User: What surface does this minibinder cover on its target, a DUF1659 domain-containing protein from Romboutsia?

Target: MSVVVTKNPSGLKMRFECGEDELTGKLKMRNKTYPNIKADATDEEVHAVGLALASLQSNNLVEIAKIDNSTLSL

Starting binder: MSEEEKKEEVLQEIKEELKSEKFLKGMVKVLKRYVEKSGNPDYEQVLVVLNGIDKFSLDVGIEIIILILRYMKLSAEELKELKEEARKEAQ

Structure prediction before any mutation:
């Protein structure tokens, strides 16, 4: 009939600028991923928490991503 | 022992107790109350994080609470008081 989709826990990925590399002059980038976000969390809820978490530290936030995971079966 | 060393010691004690889900939930309740009563605009985003913390696993919740406590720049004595209040809430 149709594919069964199982929504697994999501991740909240945050990417920060952490100043410049003295040798290259390029921006240093740091990633932080918070795993095991409950599957029923909405995009809006995850985004709001990500912005709030970014505000609790001094590095410049470049990206918030919600990483979803699904298992497909019959 | 310096103030910073005293703070770090208390934070490690709190981190260990946060492994208990009851203590973690108690700490969340105590922190929400503290932030709401403070009226400090610097803590508005702390409340947003605390309101969303139930969407994360226990291990991530522990990390987030320690981040919050470091952000709030509390004295070692204030941290001890929050720890004791969280214990009472956890009962």
């Amino acid at each position: 009939m149709s594919v069964v989709v199982t929504k697994n826990p999501s991740g909240l990925k945050m990417r920060f600028e952490c100043g410049e590399d003295e040798l290259t002059g390029k921006l240093k980038m740091r990633n932080k991923t918070y795993p095991n976000i409950k599957a029923d969390a909405t995009d809006e809820e995850v985004h709001a928490v990500g912005l709030a978490l970014a505000s609790l530290q001094s590095n410049n936030l470049v990206e918030i991503a919600k990483i979803d995971n699904s298992t497909l079966s019959l | 022992m310096s103030e910073e060393e005293k703070k770090e010691e208390v934070l490690q004690e709190i981190k260990e107790e946060l492994k208990s889900e009851k203590f973690l939930k108690g700490m969340v309740k105590v922190l929400k109350r503290y932030v709401e009563k403070s009226g400090n605009p610097d803590y508005e985003q702390v409340l947003v994080v605390l309101n969303g913390i139930d969407k994360f696993s226990l291990d991530v919740g522990i990390e987030i609470i320690i981040l919050i406590l470091r952000y709030m720049k509390l004295s070692a004595e204030e941290l001890k008081e929050l720890k004791e209040e969280a214990r009472k809430e956890a009962q």

Advisor: It covers a largely hydrophobic helix face and the neighbouring strands and loop, using its third and fourth helices and the loop between them. The structures, like every gain, loss and neutral effect described here, are computational estimates rather than measurements. Each variant is built from and compared with the reference, the best design so far.

User: If binder Gln45 were changed to Asn, would binding suffer?

Advisor: No, it is predicted to hold steady. The shorter amide in helix 3 still rests against target Ala52 and Ser55. It adds a hydrogen bond to Ser55 without evident benefit, so the starting design remains the reference.

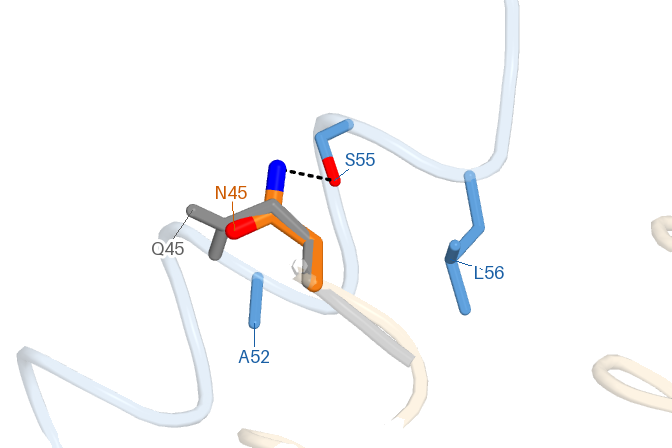
Binder Gln45 to Asn beside target Ala52 and Ser55, with the old side chain gray, the new one orange and target residues blue. Each close-up shows one of several predicted models, with close polar atoms joined by dashes; the discussion ignores those that don't recur across predictions.

User: Does binder Phe56 to Leu improve binding?

Advisor: No, predicted binding worsens. From the binder's loop, Phe56 reaches target Leu12, Tyr34, Ile37 and Val49, whereas Leu retains only Ile37. The smaller side chain probably underfills this hydrophobic pocket.

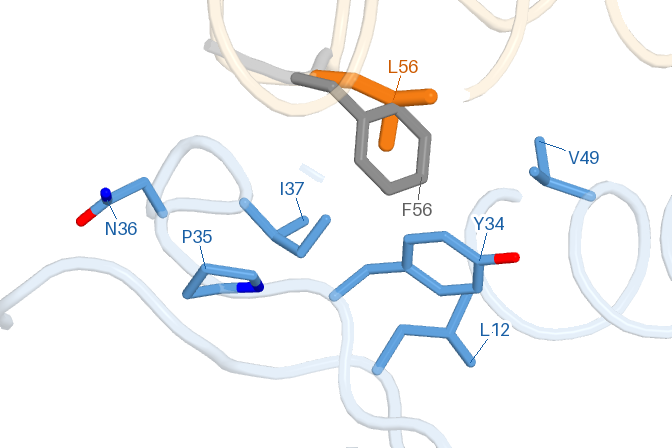
Binder Phe56 to Leu with target Leu12, Tyr34, Ile37 and Val49.

User: Estimate whether binder Glu63 to Leu with Leu67 to Asn improves, impairs or maintains binding.

Advisor: It likely impairs binding severely. In helix 4, position 63 loses its salt bridge to target Lys32. Leu67 grazes target Tyr34, Leu53 and Leu56, while polar Asn grazes only Tyr34. Both the lost charge pair and the reduced hydrophobic cover may contribute.

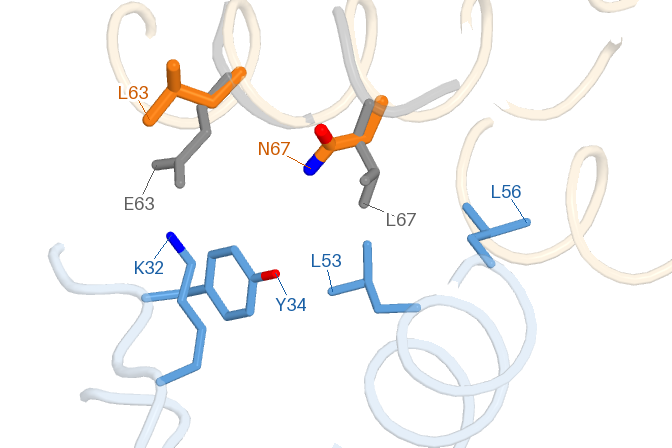
Binder Glu63 to Leu and Leu67 to Asn with target Lys32, Tyr34, Leu53 and Leu56.

User: Is the variant with binder Gln45 to Lys and Gly52 to Trp predicted to bind more strongly?

Advisor: No, it is predicted to bind more weakly. Lys45 trades target Ala52 for Leu56 and hydrogen bonds to the Ser55 backbone. Trp52, also in helix 3, lies against target Glu45 and Val49, and binder Leu67 settles against target Leu56. However, binder Phe56 loses target Leu12 and Tyr34, and binder Lys55 loses target Ala41. The bulky ring may displace its neighbours, though neither substitution is isolated.

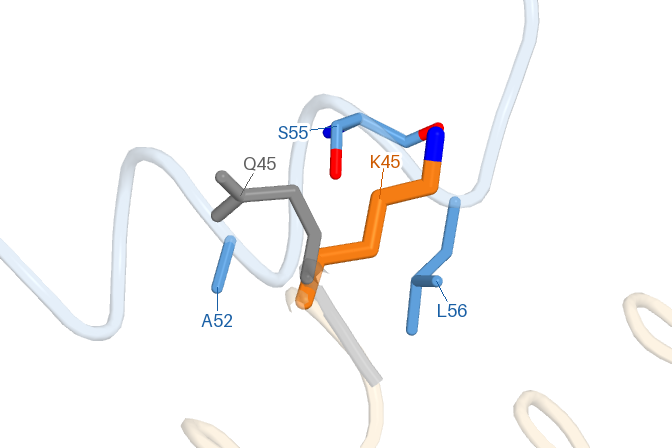
Binder Gln45 to Lys with target Ala52, Ser55 and Leu56.

User: Is binding preserved, improved or reduced following binder Lys55 to Val and Tyr71 to Phe?

Advisor: Reduced, by prediction. Val55 in helix 3 keeps the backbone hydrogen bond to target Lys38 and touches target Ala41 and Glu45, but gives up the salt bridge to target Asp40. In helix 4, either ring at 71 meets target Leu56. The missing charge is a plausible cause, but the missing hydroxyl could matter too.

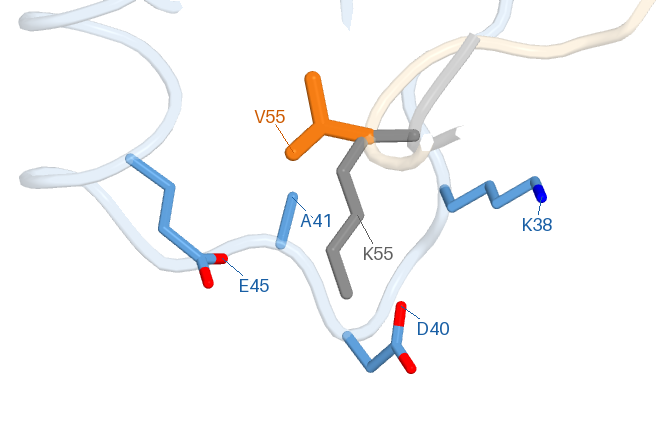
Binder Lys55 to Val with target Lys38, Asp40, Ala41 and Glu45.

User: If binder Gly52 became Leu, would binding suffer?

Advisor: No, it is expected to stay level. Gly hardly reaches target Val49, while Leu contacts both it and target Glu45. Binder Leu67 gains target Leu56, but binder Phe56 loses target Leu12, so the effects may cancel.

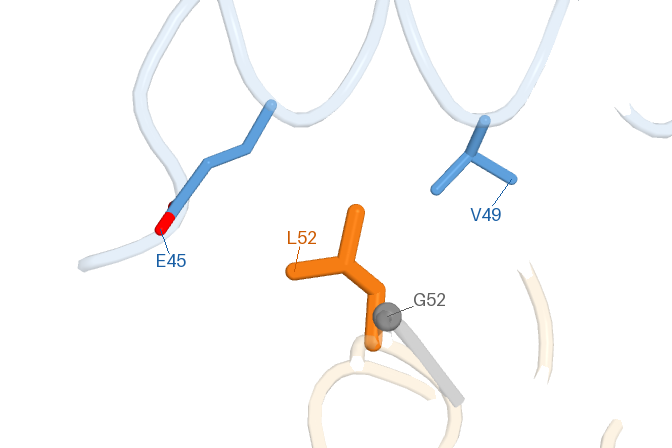
Binder Gly52 to Leu with target Glu45 and Val49.

User: Does binder Lys55 to Glu improve binding?

Advisor: No, modelled binding gets worse. The backbone bond to target Lys38 survives, but the salt bridge disappears and a negative charge now sits near target Asp40 and Glu45, which probably repel it.

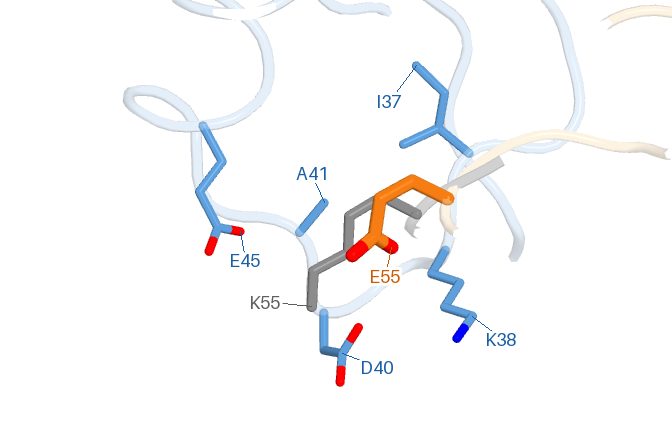
Binder Lys55 to Glu with target Lys38, Asp40 and Glu45.

User: Estimate the effect of binder Phe23 to Tyr with Gly26 to Ala.

Advisor: It likely maintains binding. Both positions lie in helix 2 and make no lasting contact with the target before or after.

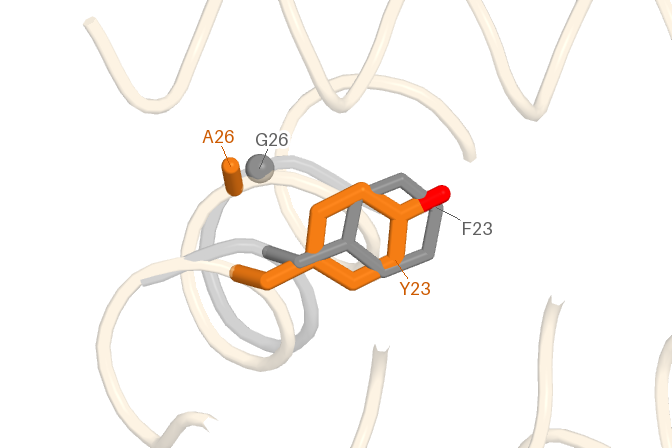
Binder Phe23 to Tyr and Gly26 to Ala, with no target residue near enough to draw.

User: Is the binder Lys55 to Ala variant predicted to bind more strongly?

Advisor: No, the prediction is weaker binding. Ala keeps the backbone bond to target Lys38 but loses target Asp40 and Ala41. Since it introduces no repelling charge, this suggests that the Lys side chain itself contributes.

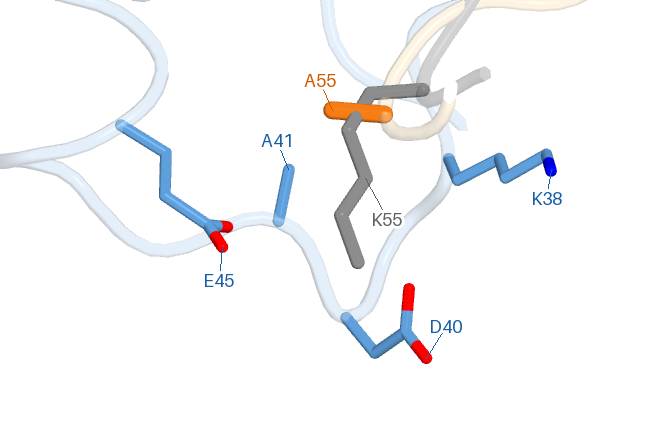
Binder Lys55 to Ala with target Lys38, Asp40 and Ala41.

User: Is binding preserved, improved or reduced following binder Asp42 to Glu?

Advisor: It is predicted to be preserved. This helix 3 position keeps its charge, and neither side chain consistently reaches the target.

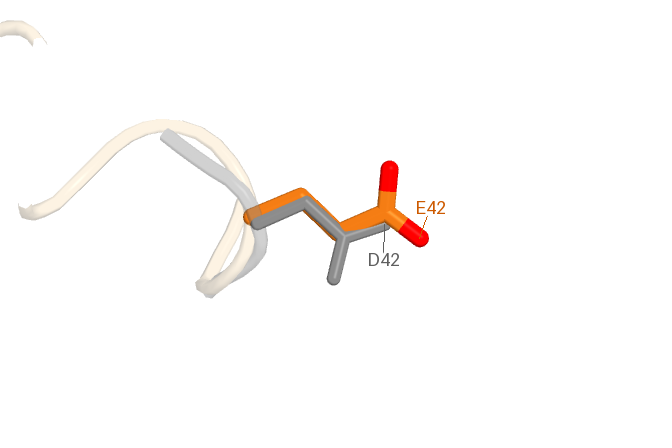
Binder Asp42 to Glu, with no target residue near enough to draw.

User: Would binding suffer with binder Glu63 to Tyr?

Advisor: Yes, computed binding suffers. The new ring leans on target Tyr34, but that apparently cannot repay the lost salt bridge to target Lys32.

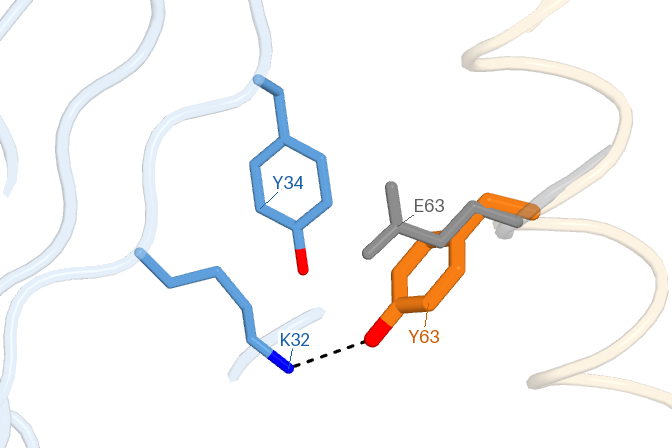
Binder Glu63 to Tyr with target Lys32 and Tyr34.

User: Does binder Val48 to Leu with Tyr71 to Phe improve binding?

Advisor: No, it is predicted to make binding worse. Val48 in helix 3 sits against target Ala52, which the longer Leu only brushes. Phe71 keeps contact with target Leu56, and binder Leu67 gains it. A poorer fit at 48 or the lost hydroxyl at 71 could be responsible.

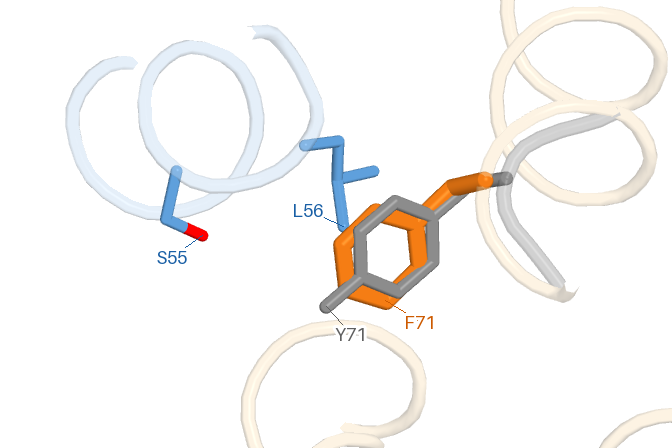
Binder Tyr71 to Phe with target Ser55 and Leu56.

User: Estimate whether binder Val49 to Ile improves, impairs or maintains binding.

Advisor: It likely improves binding. This helix 3 residue keeps target Ala52 and Leu53 and now reaches Leu56. Binder Val48 also gains target Ala48, and binder Leu67 gains target Leu56. One extra carbon seems to tighten the fit against the hydrophobic helix. This variant becomes the reference.

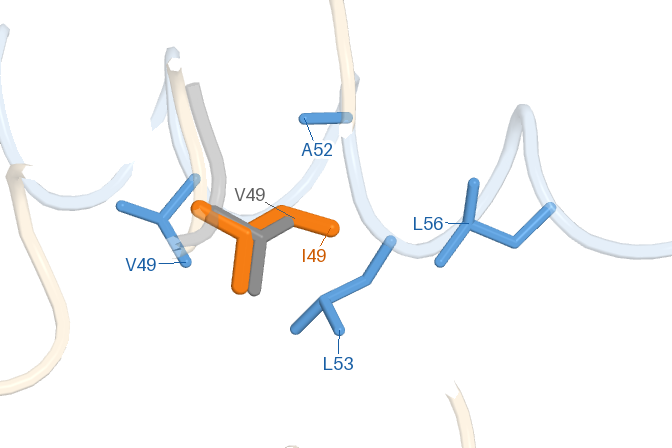
Binder Val49 to Ile with target Val49, Ala52, Leu53 and Leu56.

User: Is the variant with binder Lys55 to Ala and Glu63 to Arg predicted to bind more strongly?

Advisor: No, it is expected to bind more weakly. The salt bridges to target Asp40 and Lys32 both vanish, and binder Val48 loses target Ala48. Arg63 touches target Tyr34 and hydrogen bonds to the target's Thr33 backbone, apparently too little compensation.

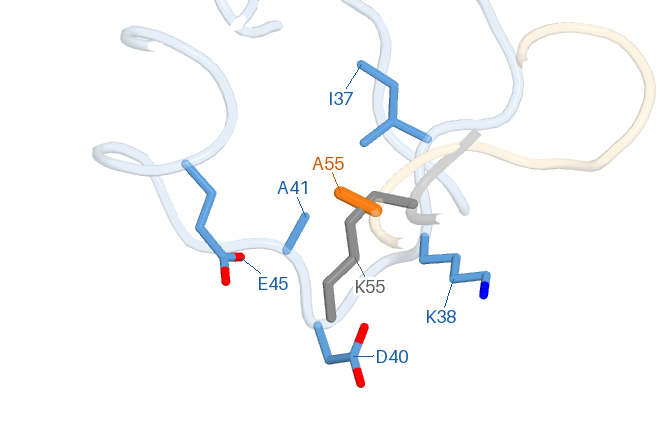
Binder Lys55 to Ala with target Lys38, Asp40 and Ala41.

User: Is binding preserved, improved or reduced following binder Val60 to Asp and Ile68 to Met?

Advisor: Predicted binding is improved. In helix 4, Asp60 keeps target Tyr34 but loses Pro35, while Met68, like Ile, only skims target Leu56. These contacts do not explain the gain, and neither substitution can be credited alone. Both join Ile49 in the reference.

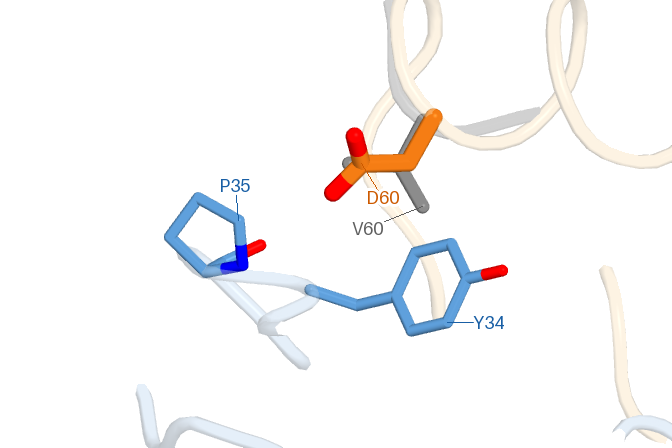
Binder Val60 to Asp with target Tyr34 and Pro35.

User: Would binding suffer with binder Phe56 to Leu and Asp60 to Lys?

Advisor: Yes, predicted binding suffers greatly. The variant cannot be placed reliably on the target, so its contacts are unknown. Losing the ring that fills the pocket may combine with the charge reversal beside target Tyr34.

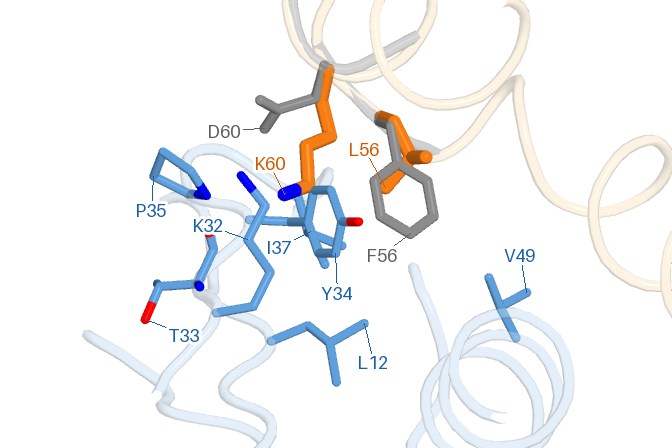
Binder Phe56 to Leu and Asp60 to Lys, overlaid on the reference's pose, with target Leu12, Lys32, Tyr34 and Ile37.

User: Does binder Lys6 to Arg improve binding?

Advisor: No, the computed effect is roughly neutral. This helix 1 position stays positive and has no stable target contact either way.

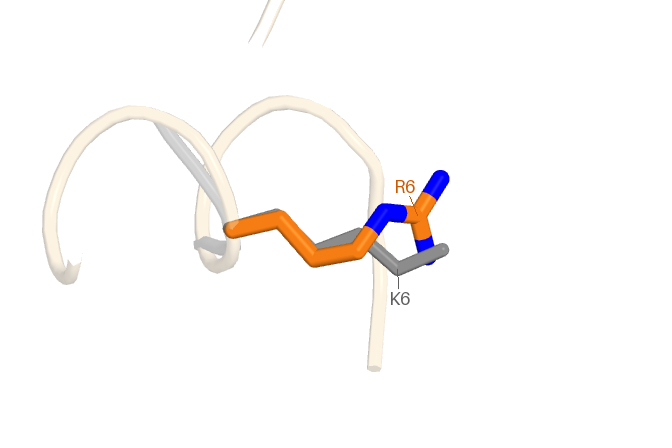
Binder Lys6 to Arg, with no target residue near enough to draw.

User: Estimate the effect of binder Gln45 to Asn on the current reference.

Advisor: It likely maintains binding. Asn again keeps target Ala52 and Ser55 and adds a hydrogen bond to the latter, perhaps merely replacing one to water. The reference keeps Gln45.

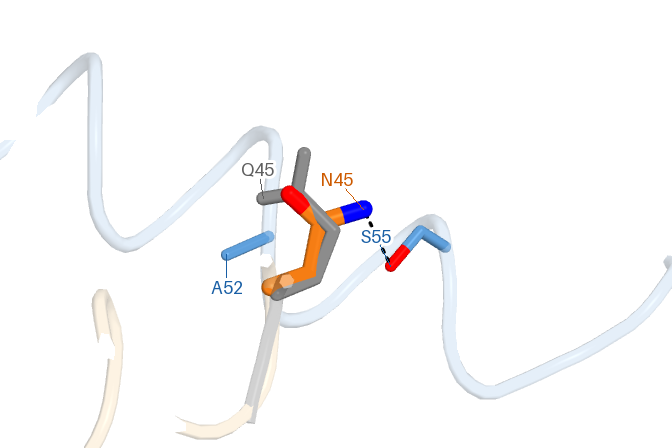
Binder Gln45 to Asn with target Ala52 and Ser55.

User: Is the variant with binder Phe56 to Leu and Leu67 to Ile predicted to bind more strongly?

Advisor: No, it is predicted to bind far more weakly. Position 56 again retains only target Ile37, and Ile67 merely grazes target Tyr34 and Leu56, where Leu67 rests firmly on the latter. Loosening two hydrophobic contacts together may explain the large drop.

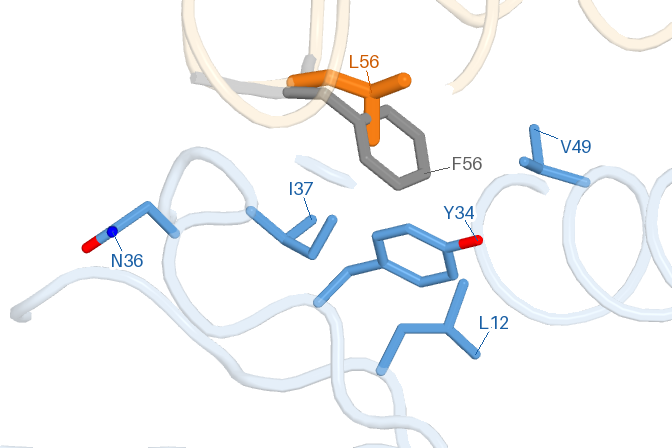
Binder Phe56 to Leu with target Leu12, Tyr34, Ile37 and Val49.

User: Which design is best overall, and what does this target want from a binder?

Advisor: The best carries Val49 to Ile, Val60 to Asp and Ile68 to Met. It is predicted to bind far better than the start, with a confidently modelled interface.

Its sequence is: MSEEEKKEEVLQEIKEELKSEKFLKGMVKVLKRYVEKSGNPDYEQVLVILNGIDKFSLDDGIEIIILMLRYMKLSAEELKELKEEARKEAQ

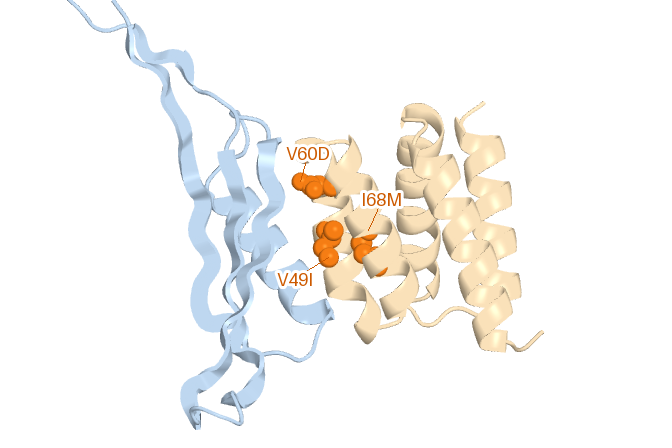
The final complex, with the target pale blue, the binder pale orange and side chains that differ from the start as orange spheres.

The predictions favor a closely fitted hydrophobic centre. Binder Phe56 fills the pocket of target Leu12, Tyr34, Ile37 and Val49, while binder Ile49 spans target Ala52, Leu53 and Leu56. Binder Val48, Ile64, Leu67 and Tyr71 add to the cover of that helix. Around this centre they favor complementary charges: binder Lys55 for target Asp40, and binder Glu63 for target Lys32. The binder's Asp54 and Lys55 also hold target Lys38 through backbone hydrogen bonds, and its Asp60 and Met68 are favored as a pair.

Within the binder, the predictions argue against shrinking Phe56 to Leu or giving up either salt bridge. Trp52, Leu48, Phe71 and replacements for Leu67 warrant caution, although they appear only in combinations. Asn45, Leu52 and conservative substitutions away from the interface are tolerated without predicted gain, so an added contact alone is no assurance of a better design.